Researcher: The starting design is a 63-residue minibinder against a bacterial Stage 0 sporulation protein A homolog.

Target: MYQIMIVEDDEVIASAMKNCLESWNYQVRLTKNFENVMGEFFRYSPDLVLLDITLPYLNGYHWCEEIRKVSKVPILFISSASDNMNIVMAMSMGADDFVTKPFDLTVLAAKIQAILRRSYDFSGKTEVLEYRGVRFFPAEGSVSFQEKKLELTKNEIKIMRILMEHPGEIVERDMLMEYLWKTDSYVDENTLSVNVNRLRKKLESIGVKEFIHTKKGIGYRI

Starting binder: GLYMTKEEIKQVLIQMLFTMYIEITDGIQEKYNEGVIDKEEKEFLRNRARDIYMELLEEVENL

Backbone model:
């Protein structure tokens, strides 16, 4: 269960976010001492920090800087419209994303889920991607469908991951090639096509038909 | 099928109350920044907004 620390001095806003995130099965800690956010940070050891920019004593930019001296923990800014926050600005300050007030609580929860997935993929936590009843377990390198399970090779895992991260979207061949080339092995266009066809046939072997569609000359889509 | 569940209705109303609270408190802050109200008036209005929000939230929770 991921633990989320909320640094927000408005009790209504903090409570609303806490209630929403708990319904998504997160453990939530609300900051009580805005003079010593770092003390609470070390005490709770959160997996993600929600950090309002406007705070009493020291602002959220200060605390983001302090956290970054000691941790790579994901940070999501909560900004007002008057802060003129954008993604480039948030990233340059060391944060991972932001929401602007007023925001949709389910959008906040979805952003948190995406950040946690990106940040802790490599840690081997129990991540599951699901689309049309197909469950992909990246850490295990396996897929399940209707009580049947199969194992994927390293290249099949990489292909399955990026496709499952873009459901219903065309993933271009060049994007797939760049993603696979970040590995310690070279993958050309012929090798990509062979691996996609192997993945397709593996999925068919457990009853998953027409899951990966070829868009000739462009790429692939689920 | 086409109708929302009771729980879904509650979540929509909770989101609307949350948005309303933020818009009200932002408006109060803006009037303070413009010098239309002072610090004491700002805190009074924010406390009233919080009380109204909490009362409405309780009504929604009890649907």
């Amino acid at each position: 269960m991921y633990q989320i620390m909320i640094v927000e001095d408005d009790e209504v806003i903090a409570s609303a976010m806490k209630n929403c995130l708990e319904s998504w099965n997160y453990q939530v800690r609300l900051t009580k001492n805005f003079e010593n956010v770092m003390g609470e940070f070390f005490r709770y050891s959160p997996d993600l920090v929600l950090l309002d920019i406007t705070l009493p004593y020291l602002n959220g930019y200060h605390w983001c800087e302090e956290i970054r001296k000691v941790s790579k923990v994901p940070i999501l800014f909560i900004s007002s419209a008057s802060d003129n926050m954008n993604i480039v600005m948030a990233m340059s300050m060391g944060a991972d994303d932001f929401v602007t007030k007023p925001f949709d609580l389910t959008v906040l929860a979805a952003k948190i889920q995406a950040i946690l997935r990106r940040s802790y993929d490599f840690s081997g936590k129990t991540e599951v991607l699901e689309y049309r009843g197909v469950r992909f377990f990246p850490a295990e390198g396996s897929v399940s469908f209707q009580e049947k399970k199969l194992e994927l090779t390293k290249n099949e895992i990489k292909i399955m991951r990026i496709l499952m991260e873009h459901p219903g979207e065309i993933v271009e061949r060049d994007m797939l090639m760049e993603y696979l080339w970040k590995t310690d092995s070279y993958v050309d266009e012929n090798t990509l096509s062979v691996n996609v066809n192997r993945l397709r046939k593996k999925l068919e072997s457990i009853g998953v038909k027409e899951f990966i569609h070829t868009k000739k000359g462009i790429g692939y889509r689920i | 099928g086409l109708y929302m569940t009771k729980e879904e209705i509650k979540q929509v109303l909770i989101q609307m109350l949350f948005t309303m609270y933020i818009e009200i408190t932002d408006g109060i802050q803006e009037k303070y920044n413009e010098g239309v109200i002072d610090k004491e008036e700002k805190e009074f209005l924010r406390n009233r907004a919080r009380d109204i929000y909490m009362e409405l939230l309780e009504e929604v929770e009890n649907l």

How does it sit?

Modeller: Structures and binding changes here are computed rather than measured, reflecting how a prediction rates each variant's interface. On the binder's first helix, Gln15 hydrogen-bonds to the backbone of target Phe103 and Leu105, while Phe18 rests on a hydrophobic target patch of Ile13, Ala16, Phe103 and Leu105. Binder Thr19, Ile22 and Glu23 gather around target Pro102, and binder Tyr21 hydrogen-bonds to target Asp10. From the binder's second helix, Arg46 forms a salt bridge with that aspartate, and Arg50 and Tyr53 lie against target Val12.

Researcher: What happens with methionine in place of the binder's Asp26 and threonine in place of Asp38?

Modeller: Neither Asp26, on the first helix, nor Asp38, in the loop, has a steady target contact. The pair is expected to help and becomes the baseline. The pose shifts, and Met26 meets target Lys101, perhaps suiting the lysine's hydrocarbon stem. Thr38 makes no lasting contact, but neither edit can be credited alone.

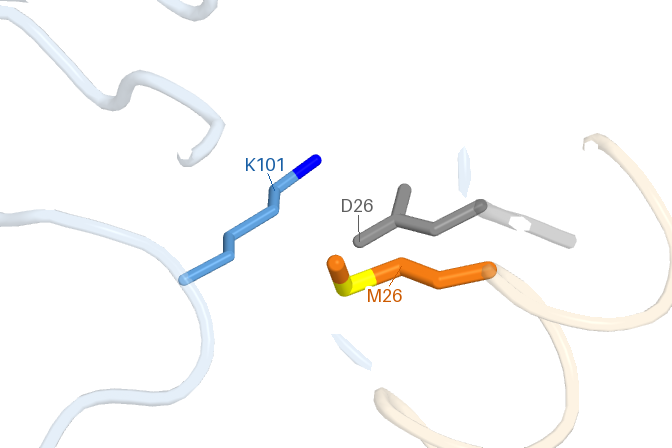
Methionine in place of Asp26, with the old side chain gray, the new one orange and target Lys101 blue. Each close-up shows one of several predicted models, with close polar atoms joined by dashes; the text follows the consensus of the predictions, so the two can differ.

Researcher: And glycine in place of Glu7, methionine in place of Gln15 and glutamate in place of Phe18?

Modeller: All are on the first helix: Glu7 has no steady partner, Gln15 bonds to the target backbone, and Phe18 covers the hydrophobic patch. This trial underperforms badly in silico, with no reliable pose. Losing hydrogen bonds and putting charge on a nonpolar surface could both contribute.

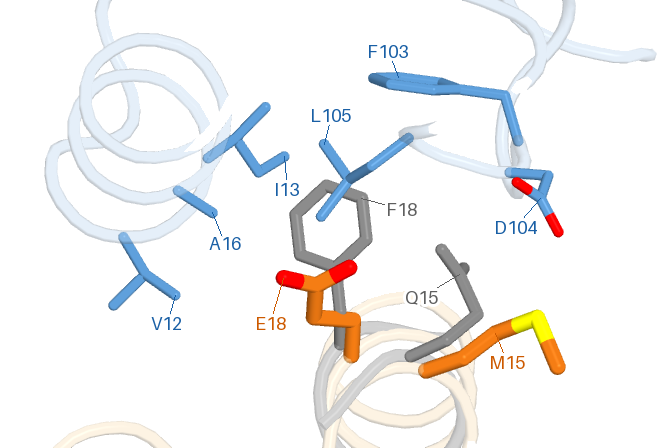
Glutamate in place of Phe18 and methionine in place of Gln15, overlaid on the earlier pose near target Ile13, Phe103 and Leu105.

Researcher: What about valine in place of both Gln11 and Phe18?

Modeller: Gln11, on the first helix, holds nothing on the target, whereas Phe18 spans the patch. The edits are expected to hurt. The binder shifts, Val11 finds no partner, and Val18 reaches only target Ala16, suggesting that valine is too short.

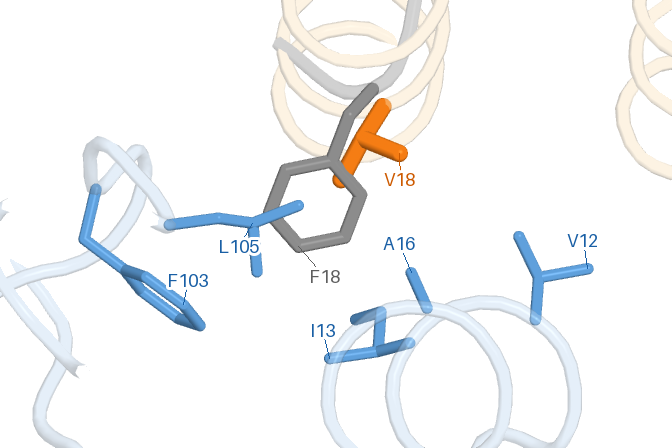
Valine in place of Phe18, with target Ile13, Ala16, Phe103 and Leu105.

Researcher: Serine in place of Glu7, with isoleucine in place of Gln15?

Modeller: Only Gln15 engages the target, through its backbone bonds and contact with target Asp104. In silico, the variant underperforms by a wide margin. In a shifted pose, Ile15 merely grazes target Asp104 and Thr106, although binder Met26 gains target Pro102. Isoleucine's side chain cannot hydrogen-bond, a likely source of the loss.

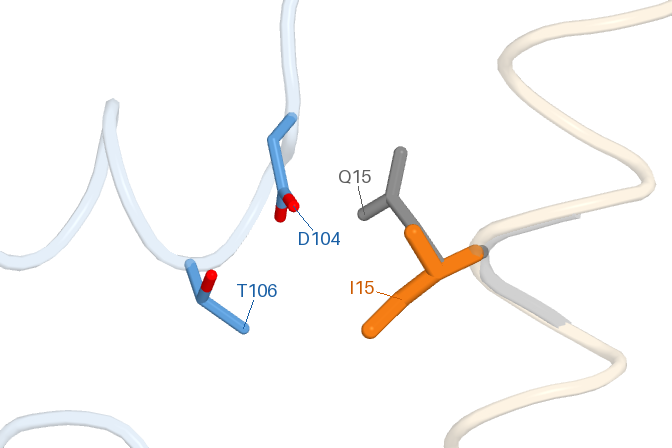
Isoleucine in place of Gln15 near target Asp104 and Thr106, with the old binder overlaid on the new pose.

Researcher: How does methionine in place of both Gln15 and Phe18 fare?

Modeller: That replaces the backbone-bonding amide and the ring on the patch, and is expected to hurt severely. No dependable pose emerges. Position 18 stays hydrophobic, so I suspect the missing amide, though the edits are not separated.

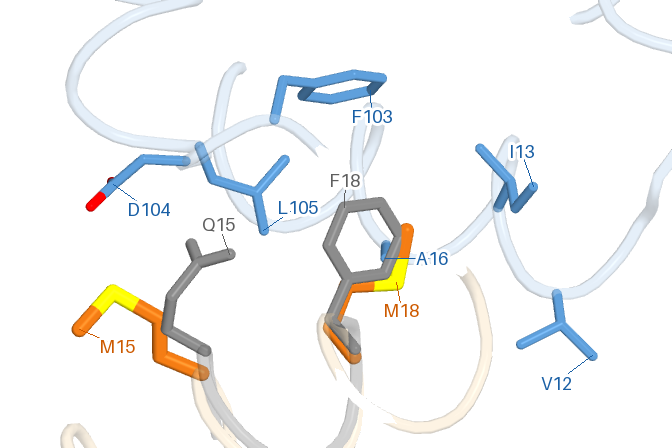
Methionine in place of Phe18 and Gln15, with target Ile13, Phe103, Asp104 and Leu105.

Researcher: Then methionine in place of Phe18, glutamate in place of Gly27 and aspartate in place of Thr38?

Modeller: Phe18 covers the patch, while first-helix Gly27 and loop Thr38 lack steady contacts. The combination underperforms in silico. Met18 keeps target Ala16, Phe103 and Leu105 but misses Ile13, and binder Ile22 loses target Lys101. Thinner packing may be responsible, although the new acidic residues could matter without touching the target.

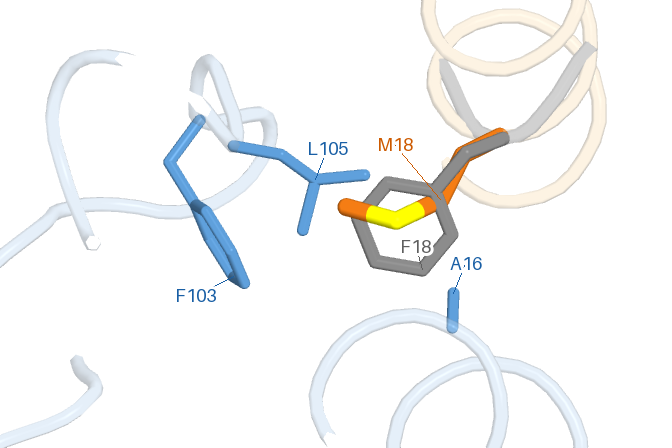
Methionine in place of Phe18 near target Ala16, Phe103 and Leu105, with the old binder overlaid on the new pose.

Researcher: What does lysine in place of Leu57 do alone?

Modeller: Leu57 sits on the second helix without a regular target partner. The edit is expected to hurt. Lysine has no partner either, so contacts don't explain it. The pose moves, and leucine may be supporting the binder's own fold.

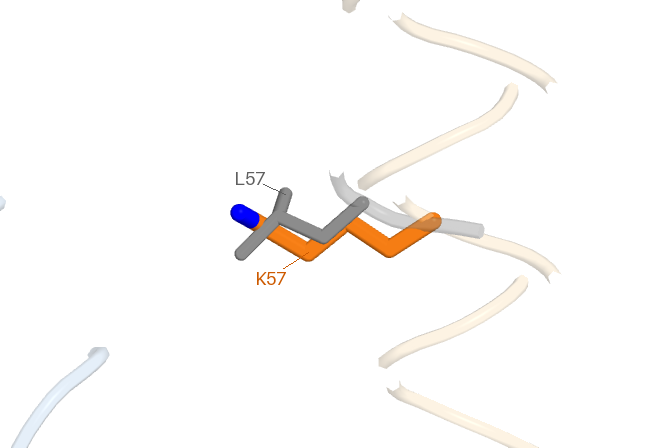
Lysine in place of Leu57, with no target residue near enough to draw.

Researcher: And tyrosine in place of Gln15?

Modeller: Gln15 bonds to the backbone of target Phe103 and Leu105. Tyrosine underperforms heavily in silico, leaving no trustworthy pose. This isolates position 15: a bulky ring, even with a hydroxyl, apparently cannot reproduce the amide's geometry.

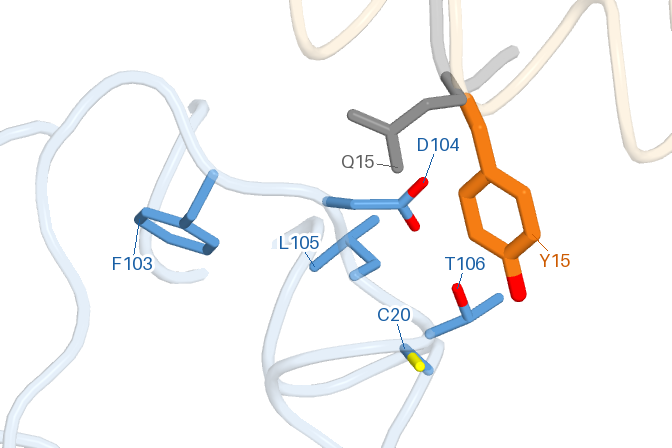
Tyrosine in place of Gln15, with target Cys20, Phe103, Asp104, Leu105 and Thr106.

Researcher: Methionine in place of Arg50?

Modeller: Arg50 leans on target Val12, and replacing it is expected to hurt. Methionine keeps that contact, so arginine's positive charge may be what matters near the target's acidic Asp10 and Glu11.

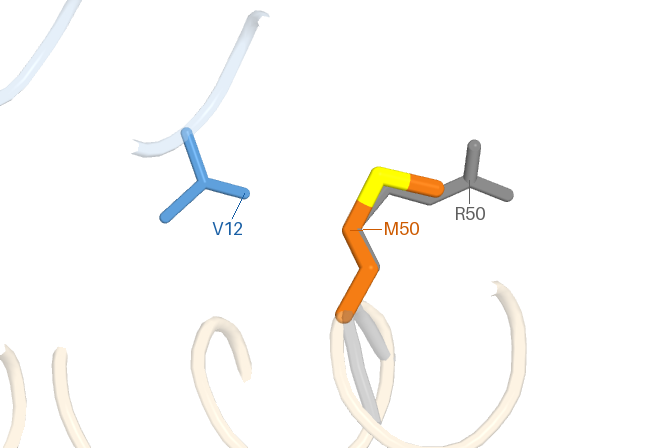
Methionine in place of Arg50 near target Val12, with the old binder overlaid on the new pose.

Researcher: Consider asparagine in place of Gln15, proline in place of Ile22 and leucine in place of Tyr53.

Modeller: Gln15 holds the target backbone, Ile22 touches target Ile13, Lys101 and Pro102, and Tyr53 meets target Val12. The trial greatly underperforms in silico, and its placement is uncertain. Asparagine may fall short of the backbone and proline may distort the helix, but the effects cannot be separated.

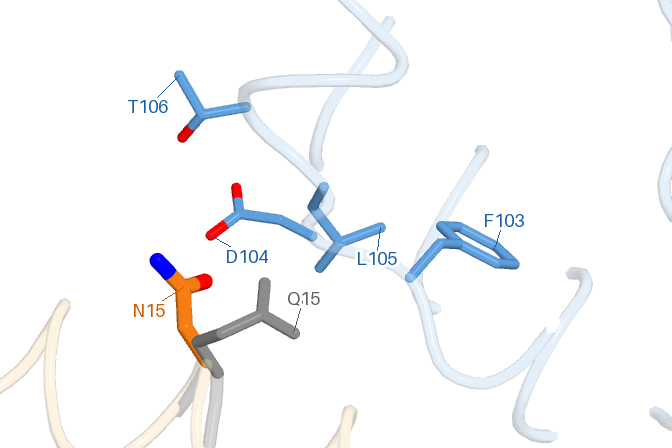
Asparagine in place of Gln15, overlaid on the earlier pose near target Phe103, Asp104 and Leu105.

Researcher: What of isoleucine in place of Gln15 with leucine in place of Phe18?

Modeller: The old residues supply the backbone bonds and patch coverage. Together, these edits are expected to hurt a great deal. The binder shifts, with Leu18 against target Ile13, Ala16 and Leu105, and Ile15 just brushing target Asp104 and Thr106. Much of the packing survives, making the lost bonds the likelier cause.

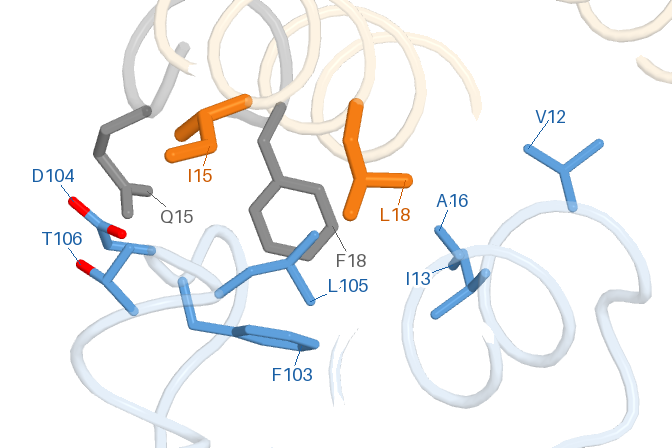
Leucine in place of Phe18 and isoleucine in place of Gln15, with target Ile13, Ala16, Asp104 and Leu105.

Researcher: Threonine in place of Glu7?

Modeller: Glu7 has no steady target contact. The predicted outcome is about level, so the baseline stays. The pose shifts, but Thr7 also remains free, suggesting that this position contributes little.

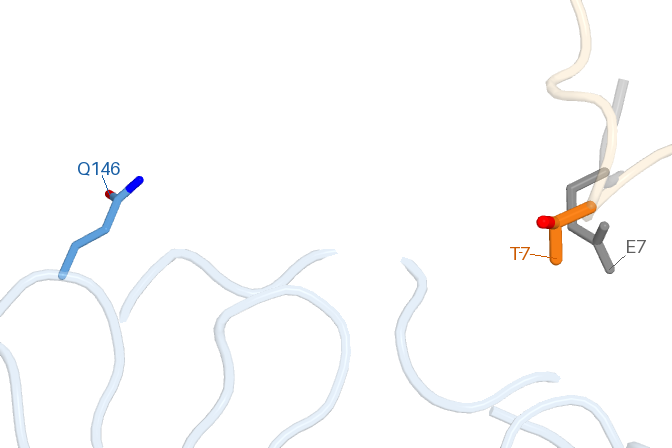
Threonine in place of Glu7, with target Gln146.

Researcher: How about glutamine in place of Tyr21 and glutamate in place of Arg46?

Modeller: Both old residues hold target Asp10, and Tyr21 also touches target Val12 and Ile13. The pair underperforms sharply in silico, without a credible pose. Glutamate probably repels the aspartate, while glutamine lacks the ring's packing surface.

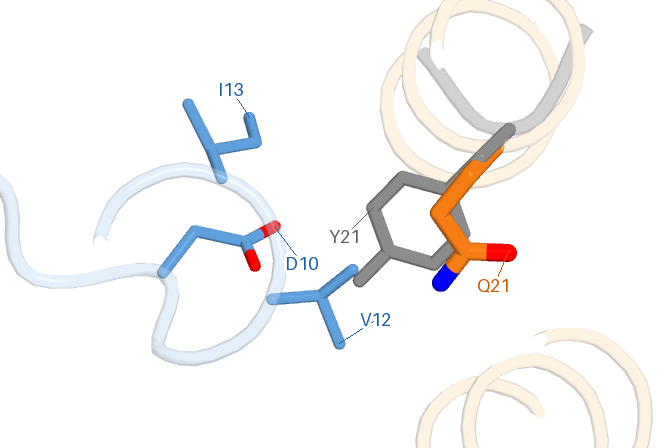
Glutamine in place of Tyr21, with target Asp10, Val12 and Ile13.

Researcher: And leucine in place of Lys31, tryptophan in place of Met54 and arginine in place of Glu59?

Modeller: Lys31 is on the first helix and the others on the second, all without steady target contacts. This variant outperforms in silico, and all three edits join the baseline. Trp54 lies against target Val12 and Ser15, while binder Tyr21 loses target Ile13. The broad ring plausibly adds useful packing, though Leu31 and Arg59 could contribute indirectly.

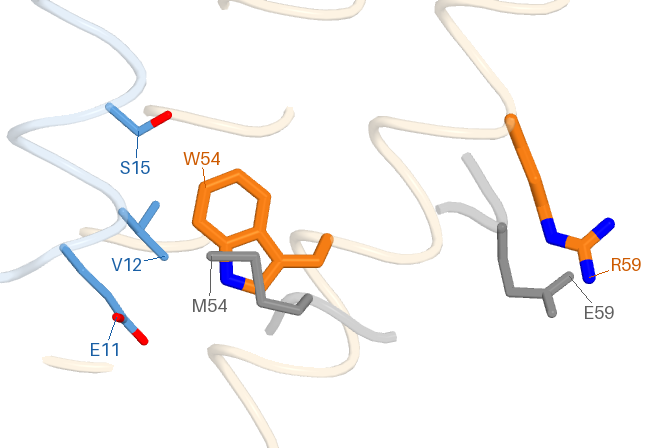
Tryptophan in place of Met54 and arginine in place of Glu59, with target Glu11, Val12 and Ser15.

Researcher: Arginine in place of Tyr21, with phenylalanine in place of Tyr53?

Modeller: Both tyrosines touch target Val12, and Tyr21 bonds to target Asp10. The edits are expected to hurt considerably, and no pose is reliable. Arginine could in principle pair with aspartate, but may fit less well than the ring. Losing the hydroxyl of Tyr53 could also matter.

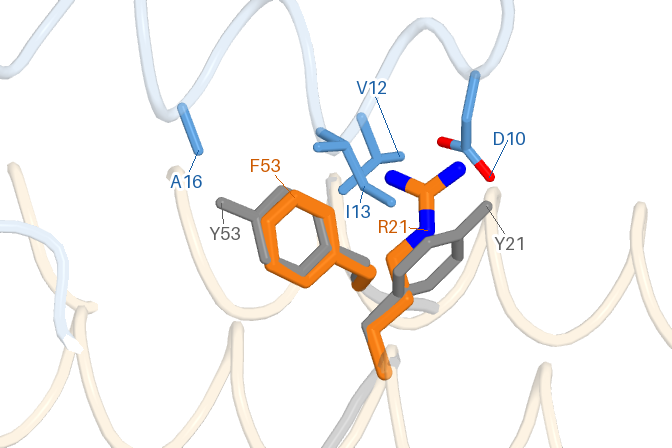
Arginine in place of Tyr21 and phenylalanine in place of Tyr53, overlaid on the earlier pose near target Asp10 and Val12.

Researcher: What about leucine in place of Phe18 alone?

Modeller: Phe18 contacts target Ile13, Ala16, Phe103 and Leu105. Leucine is expected to help and enters the baseline. It keeps all but Phe103, and binder Glu23 regains its starting contact with target Pro102. Leucine may fit more comfortably than the ring while still reaching target Ile13, which valine and methionine miss. Its earlier pairing with Ile15 therefore probably suffers from the change at position 15, though the baseline differs.

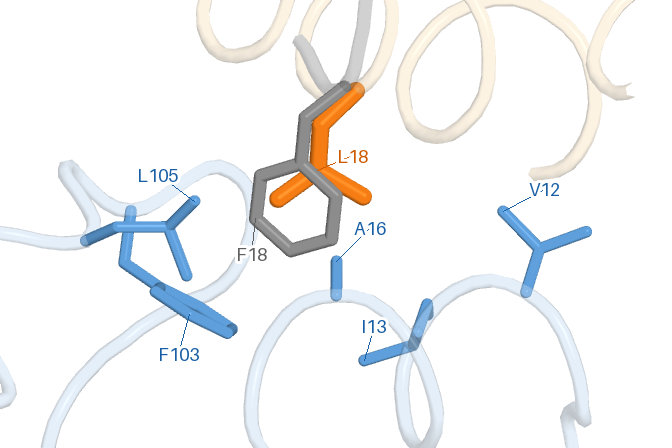
Leucine in place of Phe18, with target Ile13, Ala16, Phe103 and Leu105.

Researcher: Then phenylalanine in place of Tyr53, glutamine in place of Leu56 and lysine in place of Leu57?

Modeller: Of these second-helix residues, only Tyr53 steadily touches the target, at Val12. In silico, the set underperforms. The pose shifts, Phe53 keeps that contact, and Lys57 skims target Asn19. Lys57 is unfavorable alone too, so it may account for some of the loss.

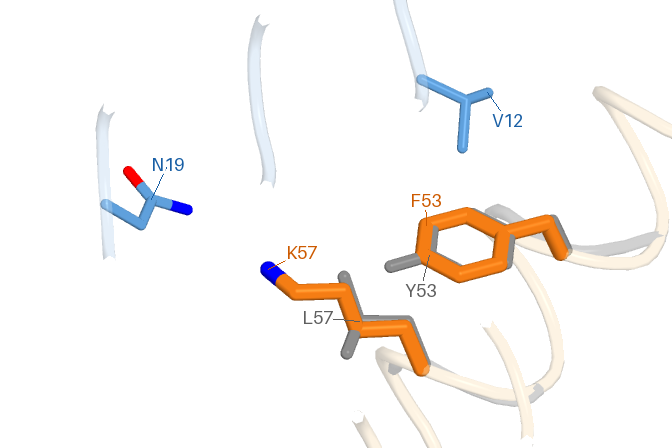
Phenylalanine in place of Tyr53 and lysine in place of Leu57 near target Val12 and Asn19, with the old binder overlaid on the new pose.

Researcher: And threonine in place of Ile22, proline in place of Glu23 and methionine in place of Tyr53?

Modeller: Ile22 spans target Ile13, Lys101 and Pro102, Glu23 touches that same proline, and Tyr53 meets target Val12. This trial is expected to hurt greatly. Thr22 loses target Ile13, Pro23 has no partner, and Met53 keeps target Val12. As the binder shifts, its Leu18 also loses target Ile13 and its Arg50 loses target Val12, although its Tyr21 regains target Ile13. A proline-distorted helix and reduced packing are plausible causes.

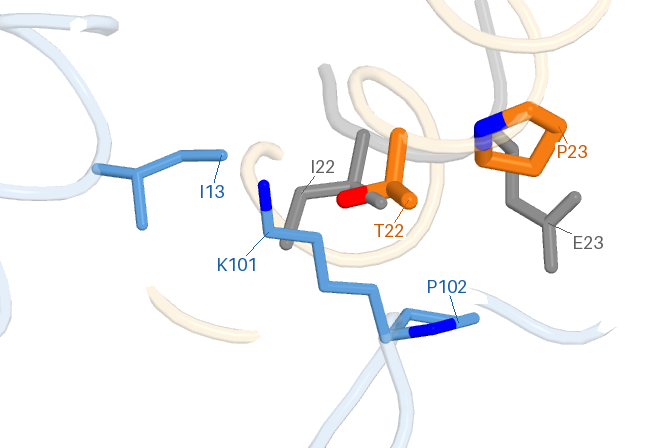
Threonine in place of Ile22 and proline in place of Glu23, with target Ile13, Lys101 and Pro102.

Researcher: Which design comes out best overall?

Modeller: The one carrying Leu18, Met26, Leu31, Thr38, Trp54 and Arg59: GLYMTKEEIKQVLIQMLLTMYIEITMGIQELYNEGVITKEEKEFLRNRARDIYWELLERVENL

It far outperforms the start in silico, with a confidently predicted interface. Its Arg50 also forms a salt bridge with target Glu11, while its Met26 no longer shows a steady contact.

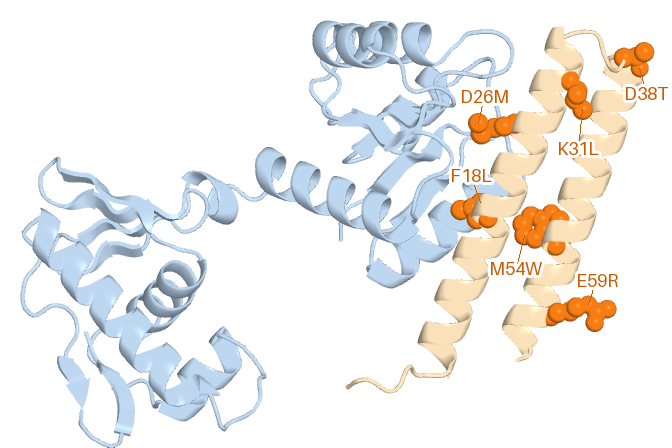
The whole final complex, with the target pale blue, the binder pale orange and side chains that differ from the start as orange spheres.

Researcher: So what does this target want from a binder?

Modeller: The predictions favor glutamine at binder position 15, bonding to the backbone of target Phe103 and Leu105, and every variant replacing it fares far worse. At position 18 they favor a hydrophobic side chain reaching target Ile13, Ala16 and Leu105, with leucine the best tried. Binder Ile22 links target Ile13 to the loop around Pro102.

They also favor binder Tyr21 and Arg46 at target Asp10, and binder Arg50 near target Glu11. Binder Tyr53 and Trp54 add aromatic packing around target Val12, though the evidence for positions 21, 22, 46, 53 and 54 comes from combined edits. The predictions argue against a short or charged residue at 18, an acid facing target Asp10, proline within the first helix, and lysine in place of Leu57, even though that leucine has no steady target contact.